User: The target is the luciferase domain-containing protein from Limnohabitans planktonicus.

Target sequence: MHKLKQFLPQKIYLPHTMKLSDKGPIKPPPTMPGLLGDLVETIQKWPGVISATHWDLYRPSVADGADFYIGDNEIGHIHFDGEAHVATDAQISQSFIEQGKAQPFRYRADPTYRHWTQVKITNPTHCENTLALFRANYERLTVLARPVTC

Starting minibinder: PKTPEELKDEFVQRFGRLVLRRMIAYLERAAAEGRIPTKEEAMEEFNKHFMATMEEFKATGFPIPHSDTLKLLRMYLERQVEAMLRTLQ

This is the structural model for those sequences.
């Protein structure tokens, strides 16, 4: 009876960041409606982008949007409800927030997400802002992913 | 007052350990009855406890971490349940 108590640790340790493989099976992103679909199709065509289904937390076989990665680094993800979360650095975050084109991510108090940004996409202007935000972060991450030549 | 990082860790510890205790109790009951649940049965029960425990934490007003943290925690807990099943076999 007590042989399973060994699986109740005193402390749980989790990794700090999520790779795409940590999120579930890697499958093509779902078709998304309207402006969201156009946005996803544009981003997924950028050279080096890995796009995949963003899975629902409670129903891990149910799609909840699209994830976008460069190697092990998340660019961001877009939910079916139009909420976009972008894994920006401090410079991109500050720039887009100051321009009024993105908002601070609501979990920014957590150091992991300190410089993340968000956009709630409800119109074409929000879509344009999200595309620009994803593009800026994509370009940053593509530079970081290049092999060191020296 | 606690930092956001301390609140996240408190959630991970309290939530994660509670789900594990509930799964241990479930699997110990099955073993006492001479049964070993299939992986599918155990994961269905795990999801019930994960969801119920989440609702309990929401009801008390405890801050809920970002979904990435919850997904990492879920993966860890699932691996523990799989290890428990292997131990029963």
């Amino acid at each position: 009876m007590h042989k399973l108590k060994q699986f109740l640790p005193q402390k749980i340790y989790l990794p700090h960041t999520m790779k795409l493989s940590d999120k579930g099976p890697i499958k093509p992103p779902p078709t998304m409606p309207g402006l969201l679909g156009d946005l996803v199709e544009t981003i997924q065509k950028w050279p080096g982008v890995i796009s995949a289904t963003h899975w629902d937390l409670y129903r891990p076989s149910v799609a909840d949007g699209a994830d976008f990665y460069i190697g092990d680094n998340e660019i961001g993800h877009i939910h079916f409800d139009g909420e976009a979360h972008v894994a920006t650095d401090a410079q991109i975050s500050q720039s887009f927030i100051e321009q009024g084109k993105a908002q601070p991510f609501r979990y920014r108090a957590d150091p992991t997400y300190r410089h993340w940004t968000q956009v709630k996409i409800t119109n074409p202007t929000h879509c344009e802002n999200t595309l620009a935000l994803f593009r800026a972060n994509y370009e940053r991450l593509t530079v970081l992913a290049r092999p060191v030549t020296c | 007052p606690k930092t956001p990082e301390e609140l996240k860790d408190e959630f991970v510890q309290r939530f994660g350990r509670l789900v594990l205790r509930r799964m241990i109790a479930y699997l110990e009951r099955a073993a006492a009855e001479g049964r070993i649940p299939t992986k599918e049965e155990a994961m269905e029960e795990f999801n019930k406890h994960f969801m119920a425990t989440m609702e309990e934490f929401k009801a008390t007003g405890f801050p809920i971490p970002h979904s990435d943290t919850l997904k990492l925690l879920r993966m860890y807990l699932e691996r523990q349940v799989e290890a428990m099943l292997r131990t029963l076999q």

All structures and binding effects here are computed predictions, not measurements.

What does glutamate in place of the binder's Ser67 do?

Expert: It is predicted to be advantageous and is carried forward. Ser67, in helix 3, only grazes target Leu57. The longer glutamate reaches target His54 and forms a hydrogen bond, which probably explains the gain.

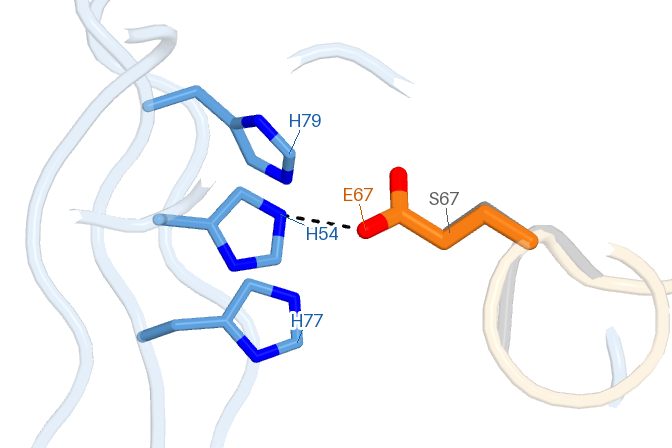
Glutamate in place of Ser67 near His54, His77 and His79, with the old side chain gray, the new one orange and target residues blue. The close-ups each come from a single predicted structure, whose polar contacts are dashed; the text follows the consensus of the predictions, so the two can differ.

User: And asparagine in place of Arg74, in the same helix?

Expert: That ranks lower than the best design so far, so arginine stays. Its long side chain rests against target Pro60, while asparagine, apparently too short, makes no lasting contact.

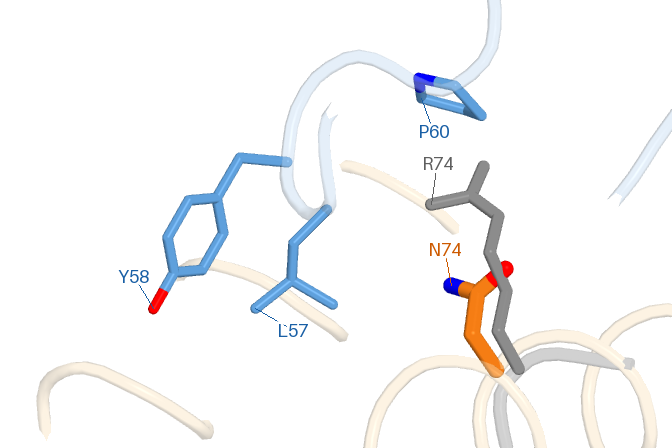
Asparagine in place of Arg74, with target Leu57, Tyr58 and Pro60.

User: What about isoleucine in place of Arg17, in helix 1?

Expert: It is predicted to be tolerated, without gain, and is not kept. Arginine touches target Leu8 and hydrogen-bonds to the backbone of Pro9. Isoleucine trades this for nonpolar contact with Pro9, suggesting that the bond is dispensable.

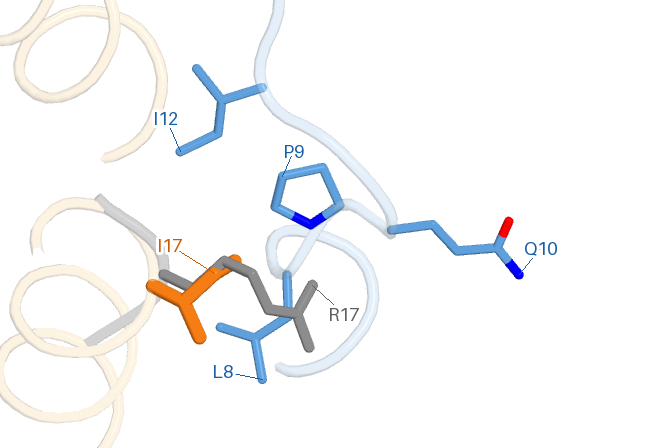
Isoleucine in place of Arg17, with target Leu8, Pro9, Gln10 and Ile12.

User: How does glutamate in place of Thr69 fare?

Expert: Predicted affinity is higher, and this becomes the best design so far. From helix 3, threonine only brushes target Leu14 and Tyr113. Glutamate lies against Tyr113 and hydrogen-bonds to it, so extra reach again seems to find a polar partner.

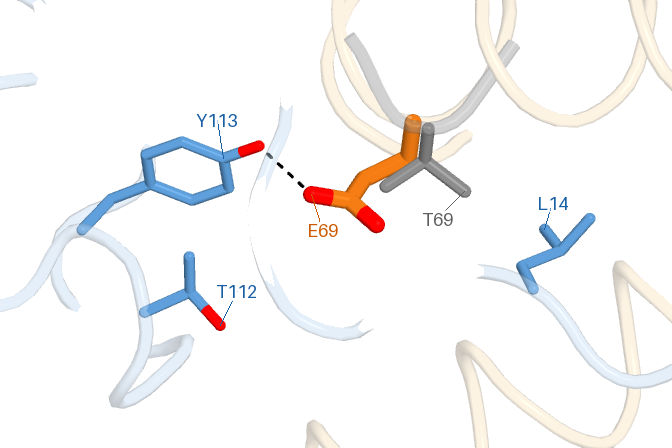
Glutamate in place of Thr69, with target Leu14, Thr112 and Tyr113.

User: Next is phenylalanine in place of Met51, in helix 2.

Expert: The ranking is about level, so methionine stays. The ring makes fuller contact with target Tyr58 than methionine does, but with no evident benefit.

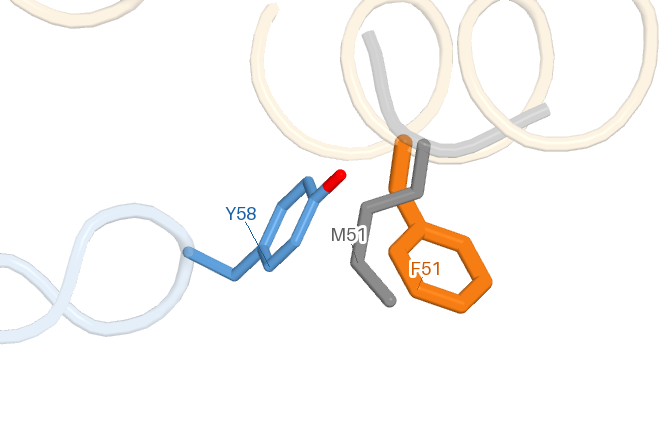
Phenylalanine in place of Met51, with target Tyr58.

User: What if one step puts glutamate in place of Arg21 and alanine in place of Leu72?

Expert: The pair is expected to enhance affinity, and both are carried forward. In helix 1, Glu21 touches target Leu8 as arginine did. In helix 3, Ala72 keeps target Met18 but gives up Pro15 and Asp22. Binder Leu20 and Ile24 gain contact with target Pro9 and Leu8, respectively, while other contacts with Leu8 and Met18 go. The binder may settle differently, but neither substitution can be credited alone.

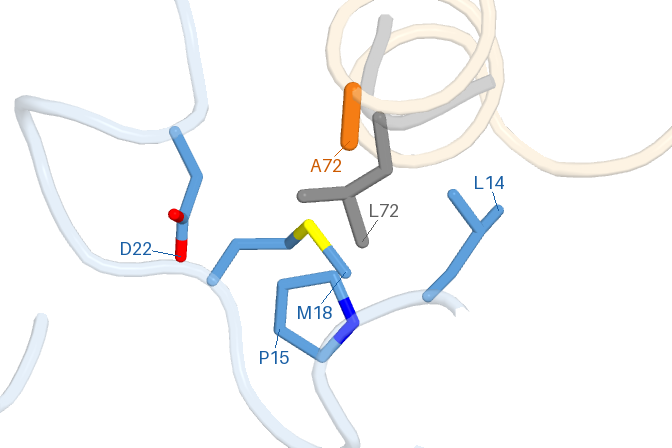
Alanine in place of Leu72, with target Leu14, Pro15, Met18 and Asp22.

User: And histidine in place of Arg17?

Expert: Predicted affinity is essentially unchanged, and arginine remains. Histidine preserves the bond to the target's Pro9 backbone and adds contact with Ile12, while binder Leu20 loses Pro9. This position seems to accept quite different side chains.

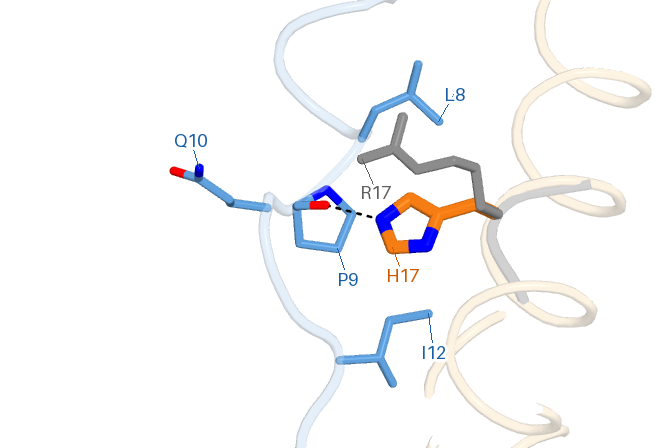
Histidine in place of Arg17, with target Leu8, Pro9, Gln10 and Ile12.

User: What does leucine in place of Glu28 do?

Expert: It is predicted to bind worse and is dropped. Glu28, in helix 1, skims target Met1, His2 and Leu4. Leucine sits more firmly on Met1 and Leu4, though binder Leu20 loses target Pro9. The contacts give no clear cause; perhaps an acid suits this lysine-rich end of the target.

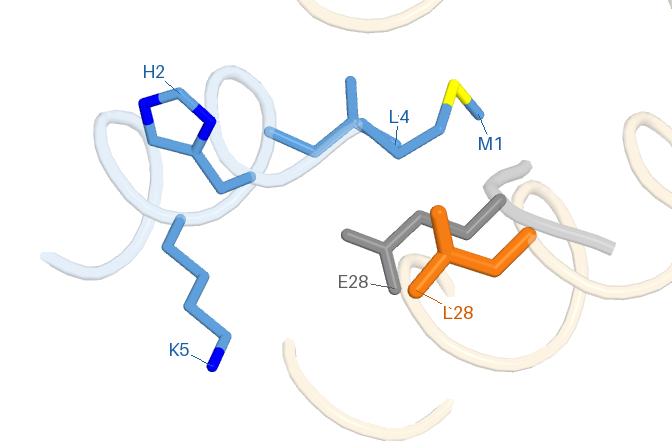
Leucine in place of Glu28, with target Met1, His2, Leu4 and Lys5.

User: How about tryptophan in place of Glu28 together with lysine in place of Asp68?

Expert: This ranks lower, and neither is kept. Tryptophan leans on target Met1, and binder Leu27 loses target Leu4. In helix 3, Asp68 forms a salt bridge with target Lys23 but sits near the like-charged Glu74. Lysine pairs with Glu74 instead and touches target Met18 and Tyr113. Either substitution could be responsible for the decline.

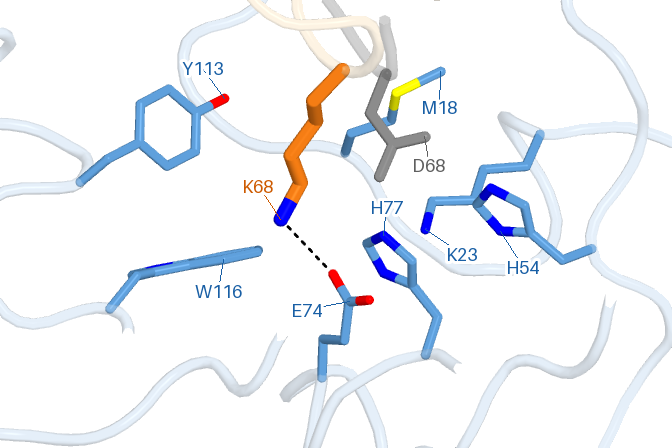
Lysine in place of Asp68, with target residues including Met18, Lys23, Glu74 and Tyr113.

User: And valine in place of Lys71, also in helix 3?

Expert: It is expected to reduce affinity, so lysine stays. Lys71 lies against target Lys23 and Leu57 and hydrogen-bonds to His54 and the Trp55 backbone. Valine touches Met18 and Lys23, but its short, nonpolar side chain cannot make those bonds, the likely cause of the loss.

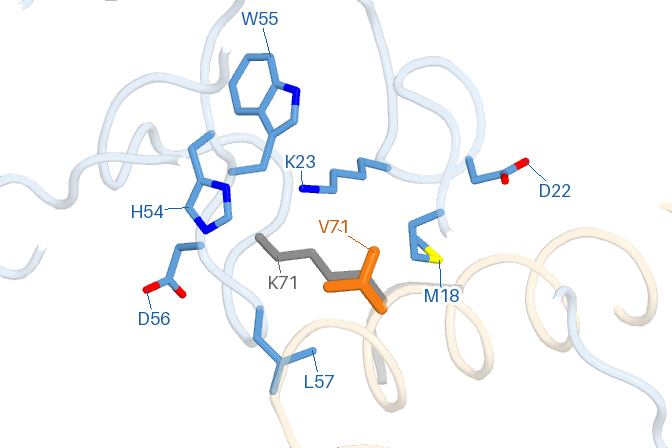
Valine in place of Lys71, with target residues including Met18, Lys23, His54, Trp55 and Leu57.

User: What about isoleucine in place of Leu27, in helix 1?

Expert: It ranks about the same and is not adopted. Both isomers meet target Leu4, although binder Leu88 loses that contact in the variant.

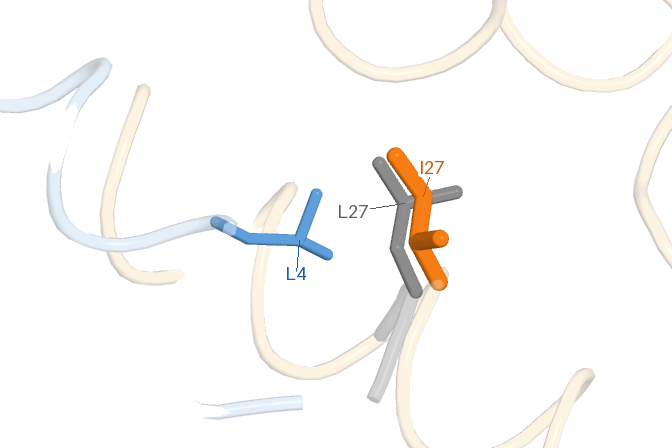
Isoleucine in place of Leu27, with target Leu4.

User: How does isoleucine in place of Glu21 fare?

Expert: It is predicted to be damaging, and glutamate stays. Both touch target Leu8, but with isoleucine, binder Leu20 and Ile24 lose target Pro9 and Leu8, while Arg17 regains Leu8. The branched side chain may disturb how helix 1 sits, or the lost charge may matter.

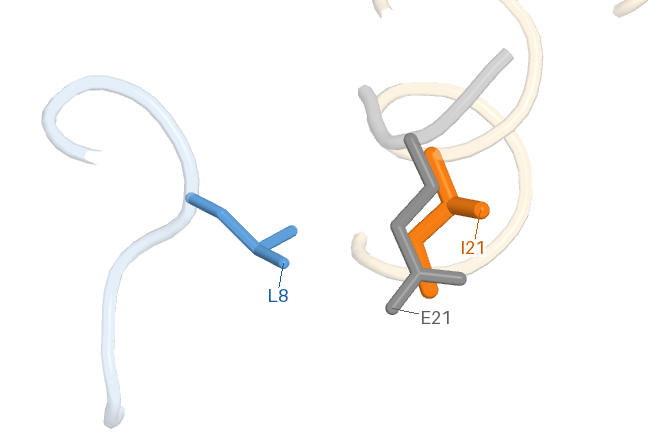
Isoleucine in place of Glu21, with target Leu8.

User: And isoleucine in place of Leu88, near the end of helix 3?

Expert: Predicted affinity hardly moves, so leucine remains. Either side chain gives target Leu4 a nonpolar partner, and the exact shape seems unimportant.

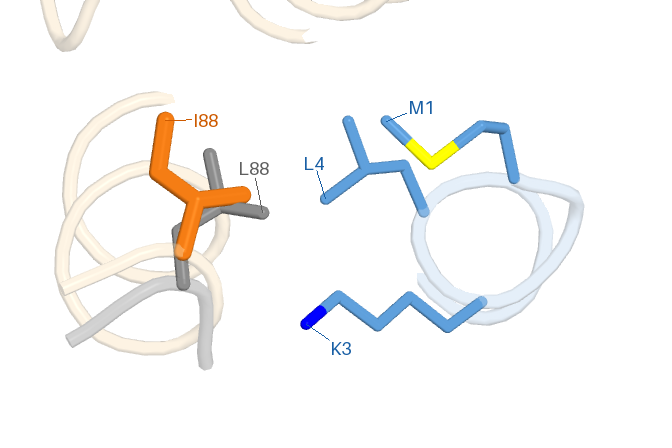
Isoleucine in place of Leu88, with target Met1, Lys3 and Leu4.

User: What about serine in place of its neighbor Thr87?

Expert: That is predicted to be tolerated, with no advantage, and threonine stays. Serine still touches target Phe7, suggesting that threonine's methyl group adds little.

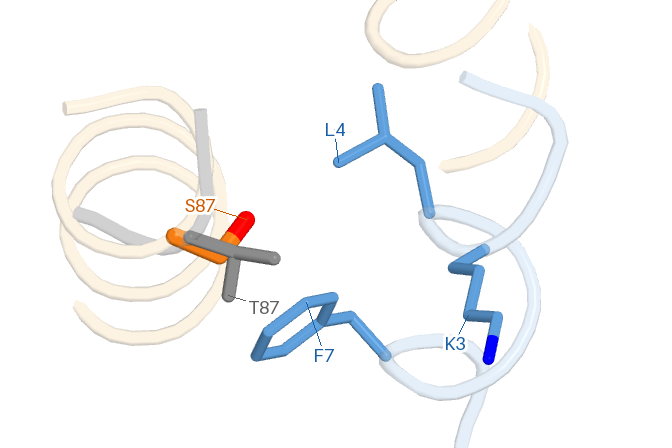
Serine in place of Thr87, with target Lys3, Leu4 and Phe7.

User: What does glutamine in place of Met54 do?

Expert: Predicted affinity is far lower, and the substitution is dropped. Met54, in helix 2, lies against target Tyr58. Glutamine keeps that contact and even adds a hydrogen bond, but binder Asp68 and Lys71 lose their packing against target Lys23. The tyrosine ring probably prefers nonpolar cover, and a new bond may not repay the cost of shedding water from an amide.

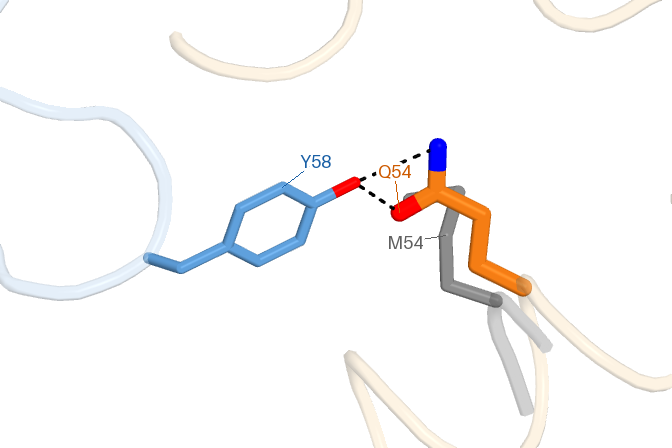
Glutamine in place of Met54, with target Tyr58.

User: And tryptophan in place of Phe50, with serine in place of Ala72?

Expert: This step is predicted to bind much worse, and neither is kept. Phe50, in helix 2, fits against target Leu57 and Tyr58, whereas tryptophan only grazes Tyr58. Ser72 touches target Met18 as alanine does. Helix 1 also loses contacts with target Leu4, Leu8 and Pro9. A poor fit of the larger ring is plausible, but serine's share cannot be separated.

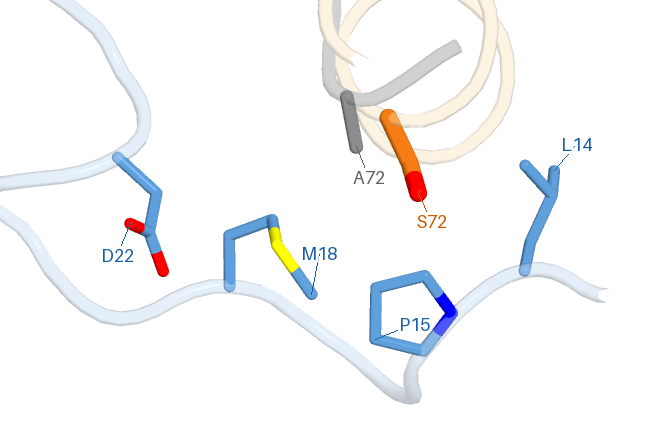
Serine in place of Ala72, with target Leu14, Pro15, Met18 and Asp22.

User: Which design is best overall, and what does this target want?

Expert: The best has glutamate in place of Arg21, Ser67 and Thr69, and alanine in place of Leu72. It ranks far higher than the start, and its interface is predicted with confidence.

Final sequence: PKTPEELKDEFVQRFGRLVLERMIAYLERAAAEGRIPTKEEAMEEFNKHFMATMEEFKATGFPIPHEDELKALRMYLERQVEAMLRTLQ

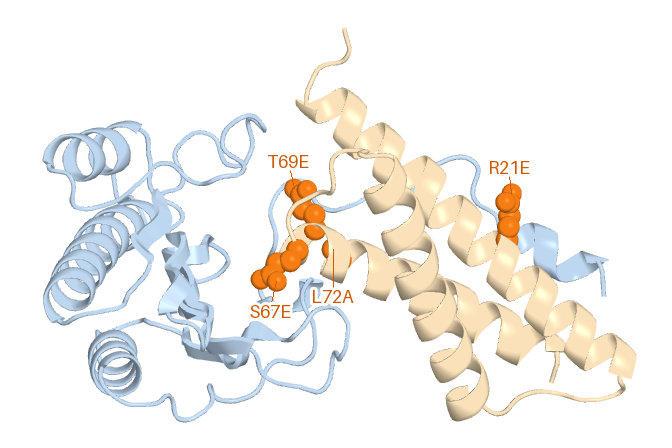
The final complex, with the target pale blue, the binder pale orange and side chains that differ from the start as orange spheres.

The predictions favor long polar side chains in helix 3: Glu67 and Lys71 bonding to target His54, Glu69 to Tyr113, and Arg74 reaching Pro60. They also favor nonpolar cover for target Tyr58, from binder Met54 and probably Phe50. Glu21 and Ala72 are favored as a pair.

The target's Leu4, Phe7, Leu8 and Pro9 are met largely by the binder's nonpolar Leu20, Ile24, Leu27, Met84 and Leu88. Binder positions 17, 27, 51, 87 and 88 accept the alternatives tried, without gain.

The predictions argue against shortening Lys71 or Arg74, making position 54 polar, or swapping the glutamates at 21 and 28 for greasy side chains. An added contact or hydrogen bond does not by itself raise predicted affinity.